Designing a nanobody against translation initiation factor IF-1

Target, translation initiation factor IF-1: MVKDEKSKTLFEVEGAVTALLPAAEFRVKLDNEHEIICHVSGKVRRSKIRIIIGDRVLVEMSIYDRNAKKGRIIRRLKGTSDRTISK

Starting nanobody, numbered sequentially rather than by an antibody scheme: EVQLVESGGGLVQAGGSLRLSCVASGIIVSEVPMAWYRQPPGNERDWVATIVSVFSIYADSVKGRFTVSRDNAKNTLYLQMNSLEPEDTATYYCWDFDNKIWGQGTLVTVSS

Folding the sequences together gives this model.
């Protein structure tokens, strides 16, 4: 293998939060329609960002999660559910 | 033993298309994370695309032009390359993340 600094073992995908689950977990429907269970990253947790149903999120996943069942929310993205922004 | 054999390279004019194949033995391509890399002449090997589970992920330089896919019946990984540019000239390799195995490579040359 070319060394890890040149390999891509983590990847980022976008999705929308479809449910709030116990223990600060979230169901997220990714843009390819695949659903996963996510926790928030430590950075998102420390920032006191509230994530609600309908929020768009950036999710980090590992290529080694063969079943693609888990992800980590690393950022809340702009969306209509967060606040209304006049255009 | 795991073997990966790339094919489908050749000479193509800019704007053209080419489909690369990577035939695998010793693994099931749908069950392992796999990738395409390329090595331009005189340069380091660069990541092109990864396929894992239901996801396909691409380097920014090829996004929208290249598509990675699998045919499970033929145990083959594909790279469909469209809108080829001279900068795409390279030897293309498939990569098995689990076994850490390269194929022999297939040369793609894009002429202007």
């Amino acid at each position: 293998m070319v060394k890890d600094e040149k390999s891509k073992t983590l990847f980022e995908v976008e999705g929308a939060v479809t449910a709030l689950l116990p223990a600060a977990e979230f169901r997220v429907k990714l843009d390819n329609e695949h659903e996963i269970i996510c926790h928030v990253s430590g950075k998102v947790r420390r920032s006191k960002i509230r994530i609600i149903i309908g929020d768009r999120v950036l999710v980090e996943m590992s290529i080694y999660d063969r079943n693609a069942k888990k992800g980590r929310i690393i950022r809340r993205l702009k969306g209509t559910s967060d606040r209304t922004i006049s255009k | 033993e795991v073997q990966l054999v790339e094919s489908g390279g050749g000479l193509v004019q800019a704007g053209g298309s080419l489909r690369l194949s990577c035939v695998a033995s010793g693994i099931i391509v749908s069950e392992v994370p796999m990738a395409w890399y390329r090595q331009p002449p005189g340069n380091e090997r660069d990541w092109v695309a990864t396929i894992v589970s239901v996801f396909s992920i691409y380097a920014d330089s090829v996004k929208g032009r290249f598509t990675v896919s699998r045919d499970n019946a033929k145990n083959t990984l594909y790279l469909q390359m469209n809108s080829l540019e001279p900068e795409d000239t390279a030897t293309y390799y498939c990569w098995d993340f689990d076994n850490k195995i390269w194929g022999q490579g297939t040369l793609v040359t894009v002429s202007s």

Every complex described here is modeled, and every binding outcome is a prediction drawn from those models.

1. The first candidate is F97Y in the binder's CDR3, where the phenylalanine rests against target I63. It performs about the same as the starting design in silico, so the start remains the running best. The tyrosine keeps I63, leans on target K8 and hydrogen-bonds to that residue's backbone, but the additions bring no clear benefit.

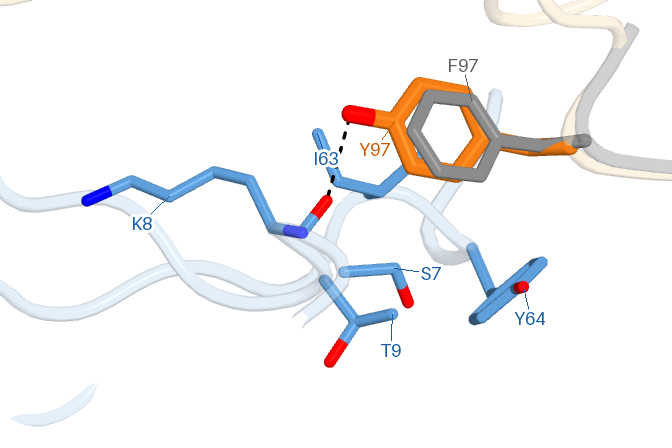
F97Y beside target K8 and I63, with the old side chain gray, the new one orange and target residues blue. In every panel, a dashed line is a polar contact in that particular model; the text counts only contacts that most of the models share.

2. F97L replaces the same ring next to target I63 with a branched aliphatic side chain. By the model, this candidate is less likely to bind, and it is dropped. It cannot be placed reliably on the target, which suggests that position 97 needs a broad ring and not just hydrophobicity.

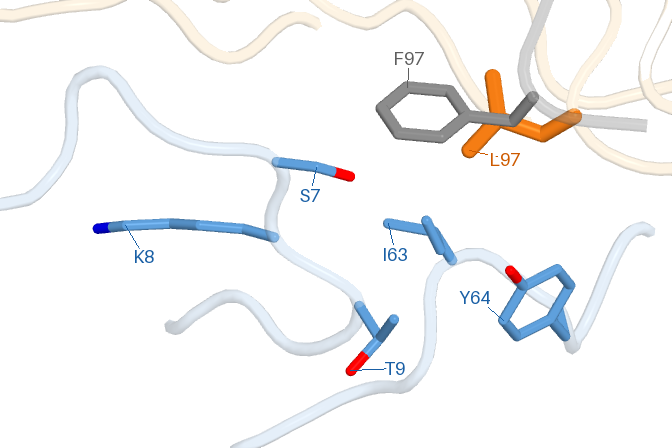
F97L with target K8, I63 and Y64.

3. V52I and S56P in CDR2 come together with F97Y. Beforehand, binder V52 touches target F11 and I63, S56 has no lasting partner, and F97 meets I63. The candidate outperforms the start in silico and becomes the running best. I52 lies against target I63, R66 and A68, P56 grazes N32, and Y97 again bonds to the K8 backbone. Target F11 gains binder W47 and T50 as neighbors while losing F55. Since F97Y alone is neutral, the gain probably involves the CDR2 substitutions, separately or in combination.

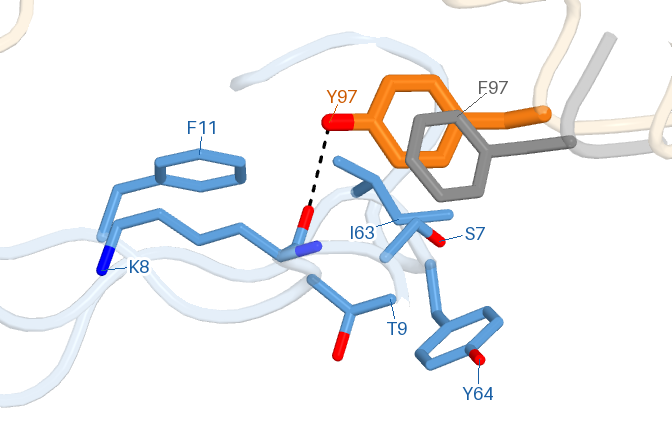
F97Y among target K8, F11 and I63.

4. Next are I28P and P33A in CDR1, with I57W in CDR2. Binder I28 makes no regular contact, P33 touches target I63, and I57 covers target F11 and V13. This set underperforms the running best in silico and is discarded. A33 retains I63, while W57 keeps F11 and trades V13 for M61. Binder I52, S53 and F55 lose target A68, N67 and L30 respectively, so the larger ring may be unsettling CDR2.

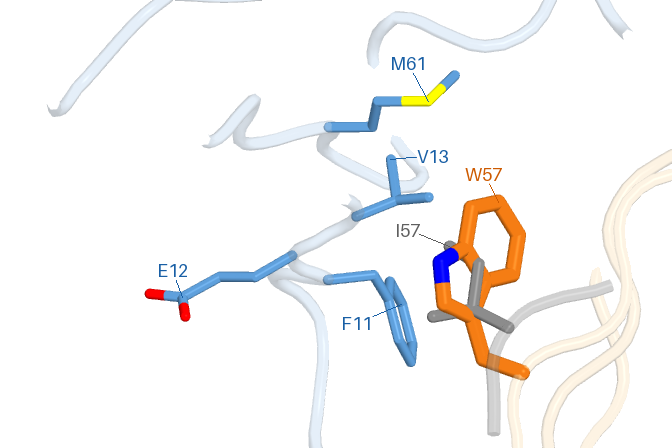
I57W with target F11, V13 and M61.

5. S30G, at a CDR1 position with no consistent target partner, now accompanies P33A and I57W, whose original residues meet target I63 and the F11/V13 patch. The model rates binding less likely, and the running best stands. A33 stays on I63, and W57 touches target F11 and M61 and hydrogen-bonds to the E12 backbone. These contacts do not explain the decline.

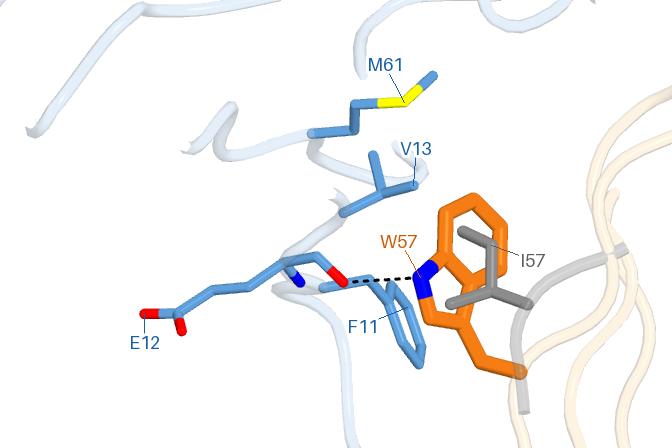
I57W near target F11, E12 and M61.

6. This candidate combines T50S and F55Y in CDR2 with Y97E. Binder T50 touches target F11, F55 sits among target V13, L30, N32, H34, M61 and A68, and Y97 engages K8 and I63. It underperforms in silico and is set aside. No dependable complex emerges. A hydroxyl in a largely nonpolar patch or a charge beside target I63 could each be costly.

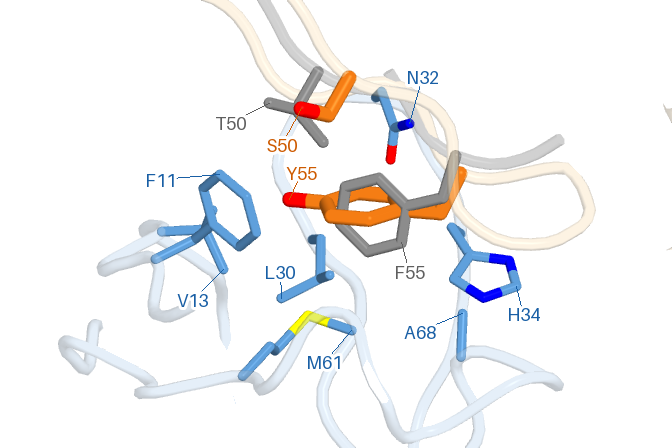
F55Y and T50S with target F11, V13, L30, H34 and M61.

7. T50V, Y97L and I101T alter the binder threonine on target F11, the tyrosine on K8 and I63, and a CDR3 isoleucine that only brushes target M1 and V2. Binding is far less likely by the model, so none is kept. The placement is uncertain. Leucine at 97 is the natural suspect given candidate 2, though the other substitutions may contribute.

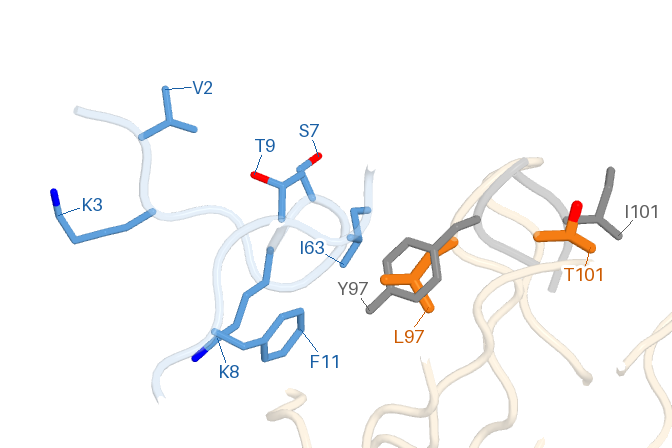
Y97L and I101T with target V2, K8 and I63.

8. P33A and I57W are paired with V54W in CDR2. Binder P33 touches target I63, I57 covers F11 and V13, and V54 has no stable contact. The trio outperforms the running best in silico and replaces it. W54 spreads over target L30, H34 and M61 and makes a backbone hydrogen bond to N32, while binder F55 gives up H34. W57 covers target F11, V13 and M61 and bonds to the E12 backbone, and A33 adds R66. Compared with candidates 4 and 5, this points to W54, whose large ring plausibly buries hydrophobic surface that valine cannot reach.

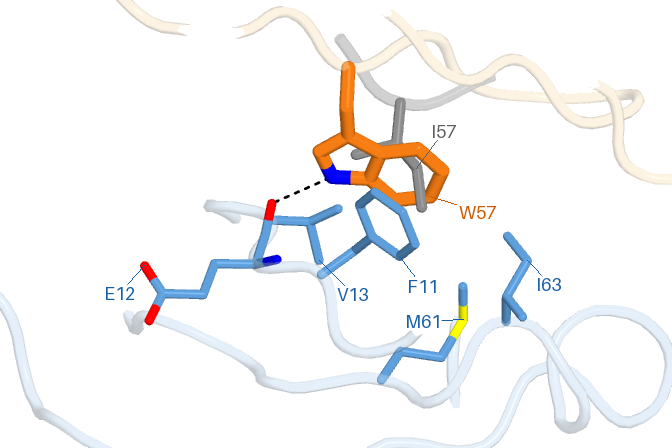
I57W against target F11, E12, V13 and M61.

9. I52V, F55L and D98T act on the binder's contacts with target I63 and R66, its contact with V13, and its CDR3 salt bridge to R66, respectively. The candidate underperforms by a wide margin in silico and is dropped. The model settles on no clear arrangement. Smaller hydrophobic side chains and the missing negative charge are both plausible causes.

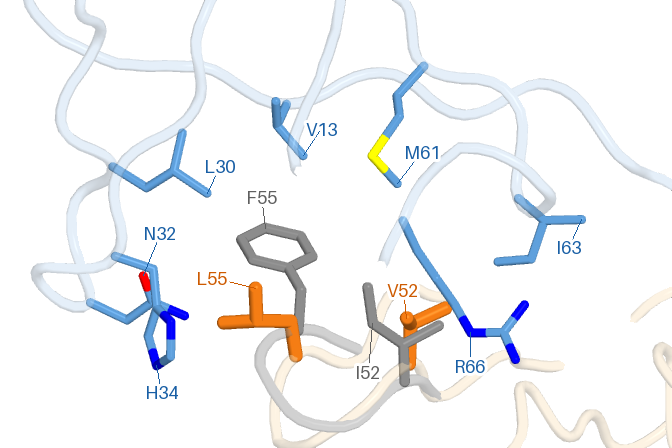
F55L and I52V, laid onto the earlier design's pose, with target V13, I63 and R66.

10. Here the substitutions are F55W, W57G and D98E. Binder F55 touches target V13, W57 spans F11, V13 and M61 with a bond to E12, and D98 pairs with R66. By the model this version is much less likely to bind, leaving the running best unchanged. Its position on the target is unresolved. Glycine removes the entire side chain at 57, probably the largest loss.

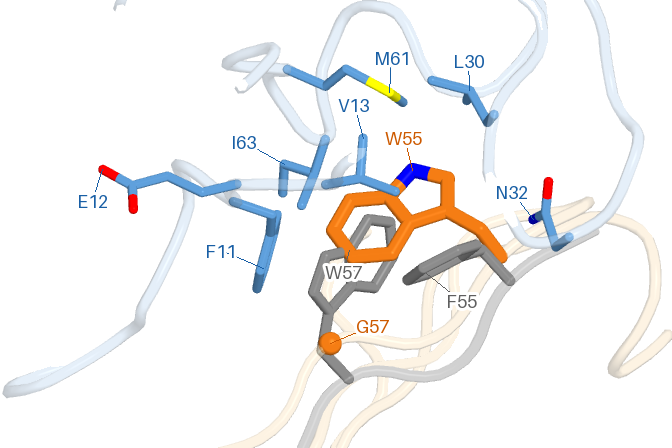
F55W and W57G with target F11, E12, V13 and M61.

11. T50S, F55W and Y97D change the binder residues facing target F11, V13 and the K8/I63 pair, in that order. In silico the result heavily underperforms and is not retained. There is no trustworthy geometry to inspect. Aspartate is a poor substitute for a ring against target I63, but its effect cannot be separated from the others.

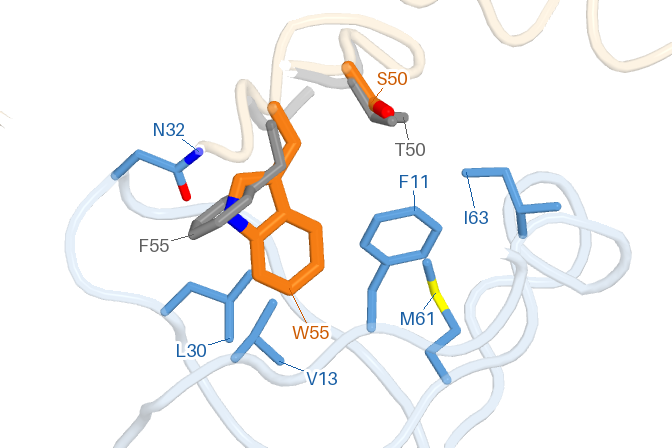
F55W and T50S, overlaid on the earlier design's pose, with target F11, V13 and L30.

12. W57N and Y97K replace the binder's rings on target F11/V13/M61 and K8/I63, while K100W replaces a CDR3 lysine touching target Y64. The model finds binding far less likely, and the running best holds. It offers no reliable complex. Swapping these aromatics for polar side chains presumably costs more than a new tryptophan at 100 can supply.

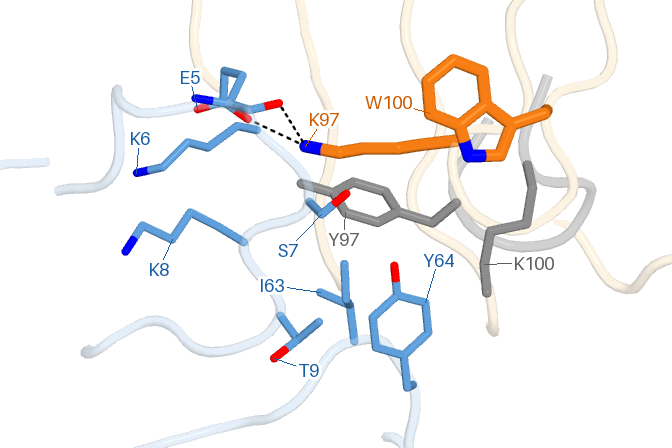
Y97K and K100W with target K8, I63 and Y64.

13. W95Y is a single CDR3 substitution at a tryptophan touching target D4 and S7. It underperforms in silico, so W95 stays. Tyrosine retains only S7, and binder W57 loses target V13 and M61, although W54 picks up N32. The larger ring may help hold the binder at an angle that seats CDR2.

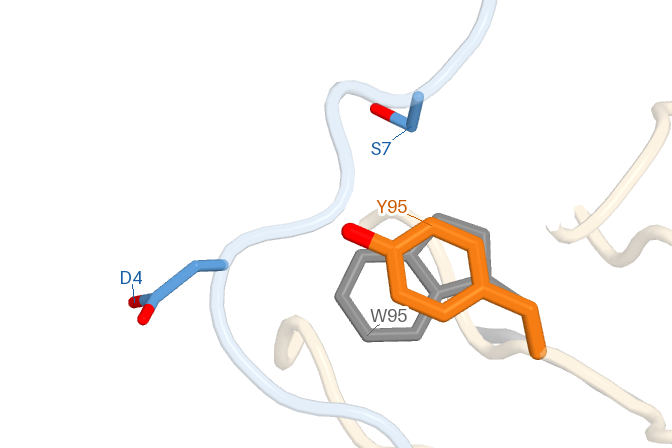
W95Y beside target D4 and S7.

14. P56E alters a CDR2 proline that has no persistent contact with the target. This candidate is more likely to bind, by the model, and becomes the running best. The glutamate has no regular partner either, but binder W54 now lies against target R66. Any benefit seems indirect, perhaps through loop flexibility or overall charge, and the contacts do not settle which.

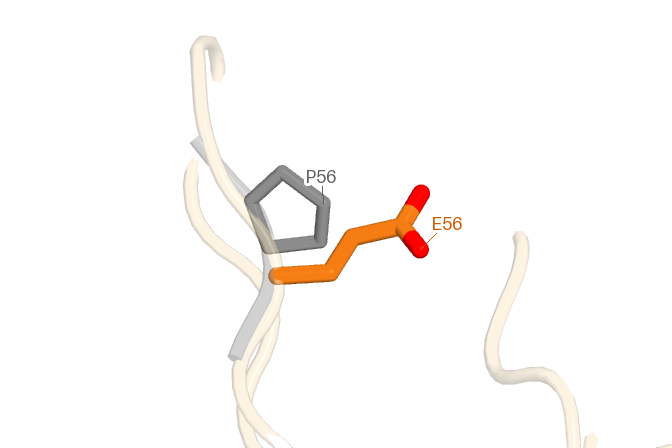
P56E, with no target residue near enough to be drawn.

15. A33P, I52V and W57I restore starting residues. Binder A33 and I52 both touch target I63 and R66, and W57 covers F11, V13 and M61 and bonds to E12. The reversion underperforms badly in silico and is rejected. P33 keeps the same partners, but V52 retains only I63 and I57 only F11. Binder W54 also loses target L30 and its N32 bond, suggesting that the bulky CDR2 residues support one another.

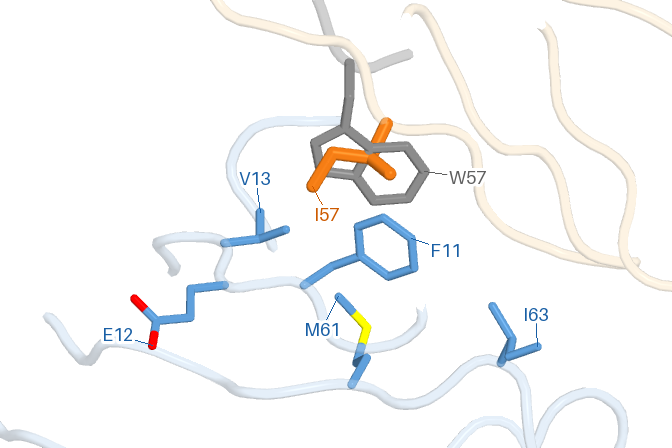
W57I with target F11, E12, V13 and M61.

16. E31K, I52T and W57Y affect a CDR1 glutamate skimming target R66, the isoleucine on I63 and R66, and the tryptophan on F11, V13 and M61. Modeled binding is much less likely, so the running best stays. K31 finds no partner and T52 scarcely reaches target I63. Y57 keeps F11, V13 and the E12 bond but misses M61. Reduced hydrophobic coverage is a likely cause, and lysine near target R66 may add repulsion.

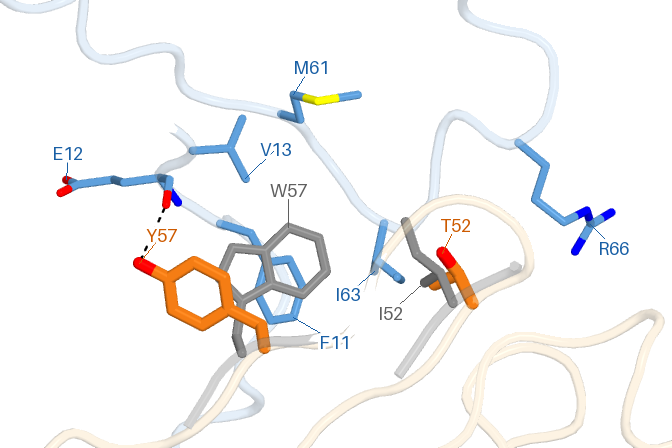
W57Y and I52T with target F11, V13, M61, I63 and R66.

17. W54V alone removes the binder ring that touches target L30, H34, I36, M61 and R66, at a residue that also hydrogen-bonds to N32 and R66. The candidate greatly underperforms in silico, and W54 is kept. Valine touches only H34. Binder F55 picks up target N32 and M61, but A33 and I52 lose R66 and W57 loses V13. This isolates the value of W54, which appears both to fill its own site and to position its neighbors.

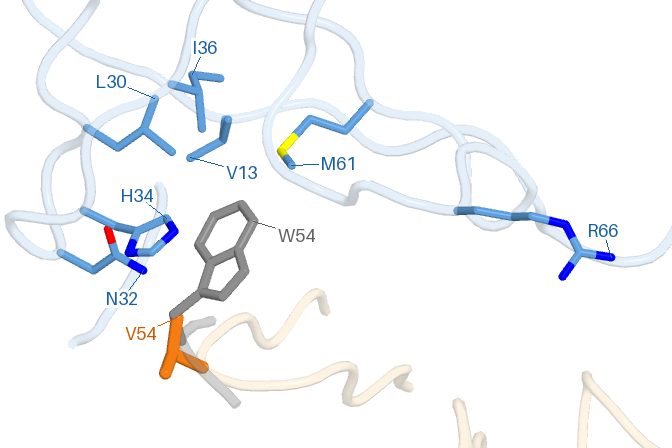
W54V among target L30, N32, H34, I36, M61 and R66.

18. F55W, W57F and D98K change the binder's ring on target V13 and L30, its ring on F11, V13 and M61, and its salt bridge to R66. By the model, binding becomes far less likely, and the substitutions are dropped. The binder shifts, with W55 meeting target L30, N32, H34 and M61 while W54 loses L30. F57 keeps the hydrophobic partners but not the E12 bond, and K98 is unpaired. Competition between adjacent tryptophans and charge reversal near target R66 could both matter.

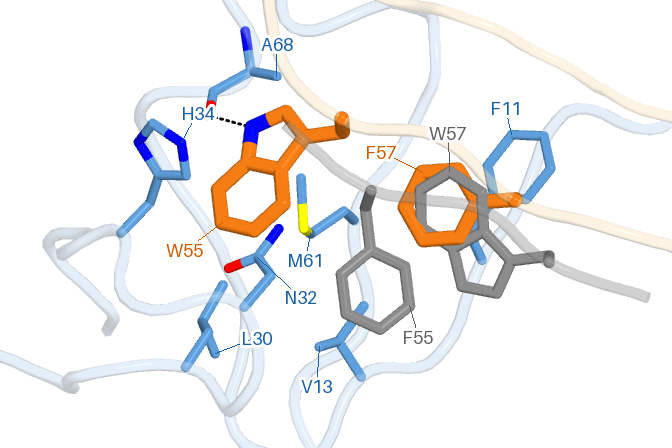
F55W and W57F with target F11, V13, L30, H34 and M61.

The overall best is candidate 14, which carries P33A, V52I, V54W, S56E, I57W and F97Y. It far outperforms the start in silico, and its interface is modeled with confidence.

Final sequence: EVQLVESGGGLVQAGGSLRLSCVASGIIVSEVAMAWYRQPPGNERDWVATIISWFEWYADSVKGRFTVSRDNAKNTLYLQMNSLEPEDTATYYCWDYDNKIWGQGTLVTVSS

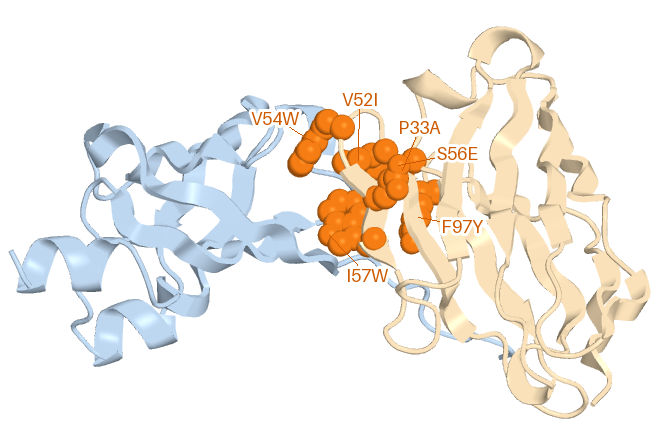
The whole final complex, with the target pale blue, the binder pale orange and side chains that differ from the start as orange spheres.

The predictions favor a binder that covers the hydrophobic face of IF-1's strands with large CDR2 side chains. The clearest case is tryptophan at 54, over target L30, H34, I36 and M61. Alongside it, the favored set is W57 on target F11, V13 and M61, F55 on V13 and L30, and I52 and A33 on I63 and R66, though these are only tested in combinations. Binder Y37, W47 and T50 complete the coverage around target S7, K8 and F11.

In CDR3, the models prefer tyrosine or phenylalanine at 97 against target I63, tryptophan at 95, and an aspartate at 98 to pair with target R66. Glutamate beats proline at 56 without a direct contact. They disfavor shrinking 54 or putting leucine at 97 and, on the weaker evidence of grouped substitutions, smaller residues at 52 or 57, replacing F55, charges at 97 and lysines near target R66.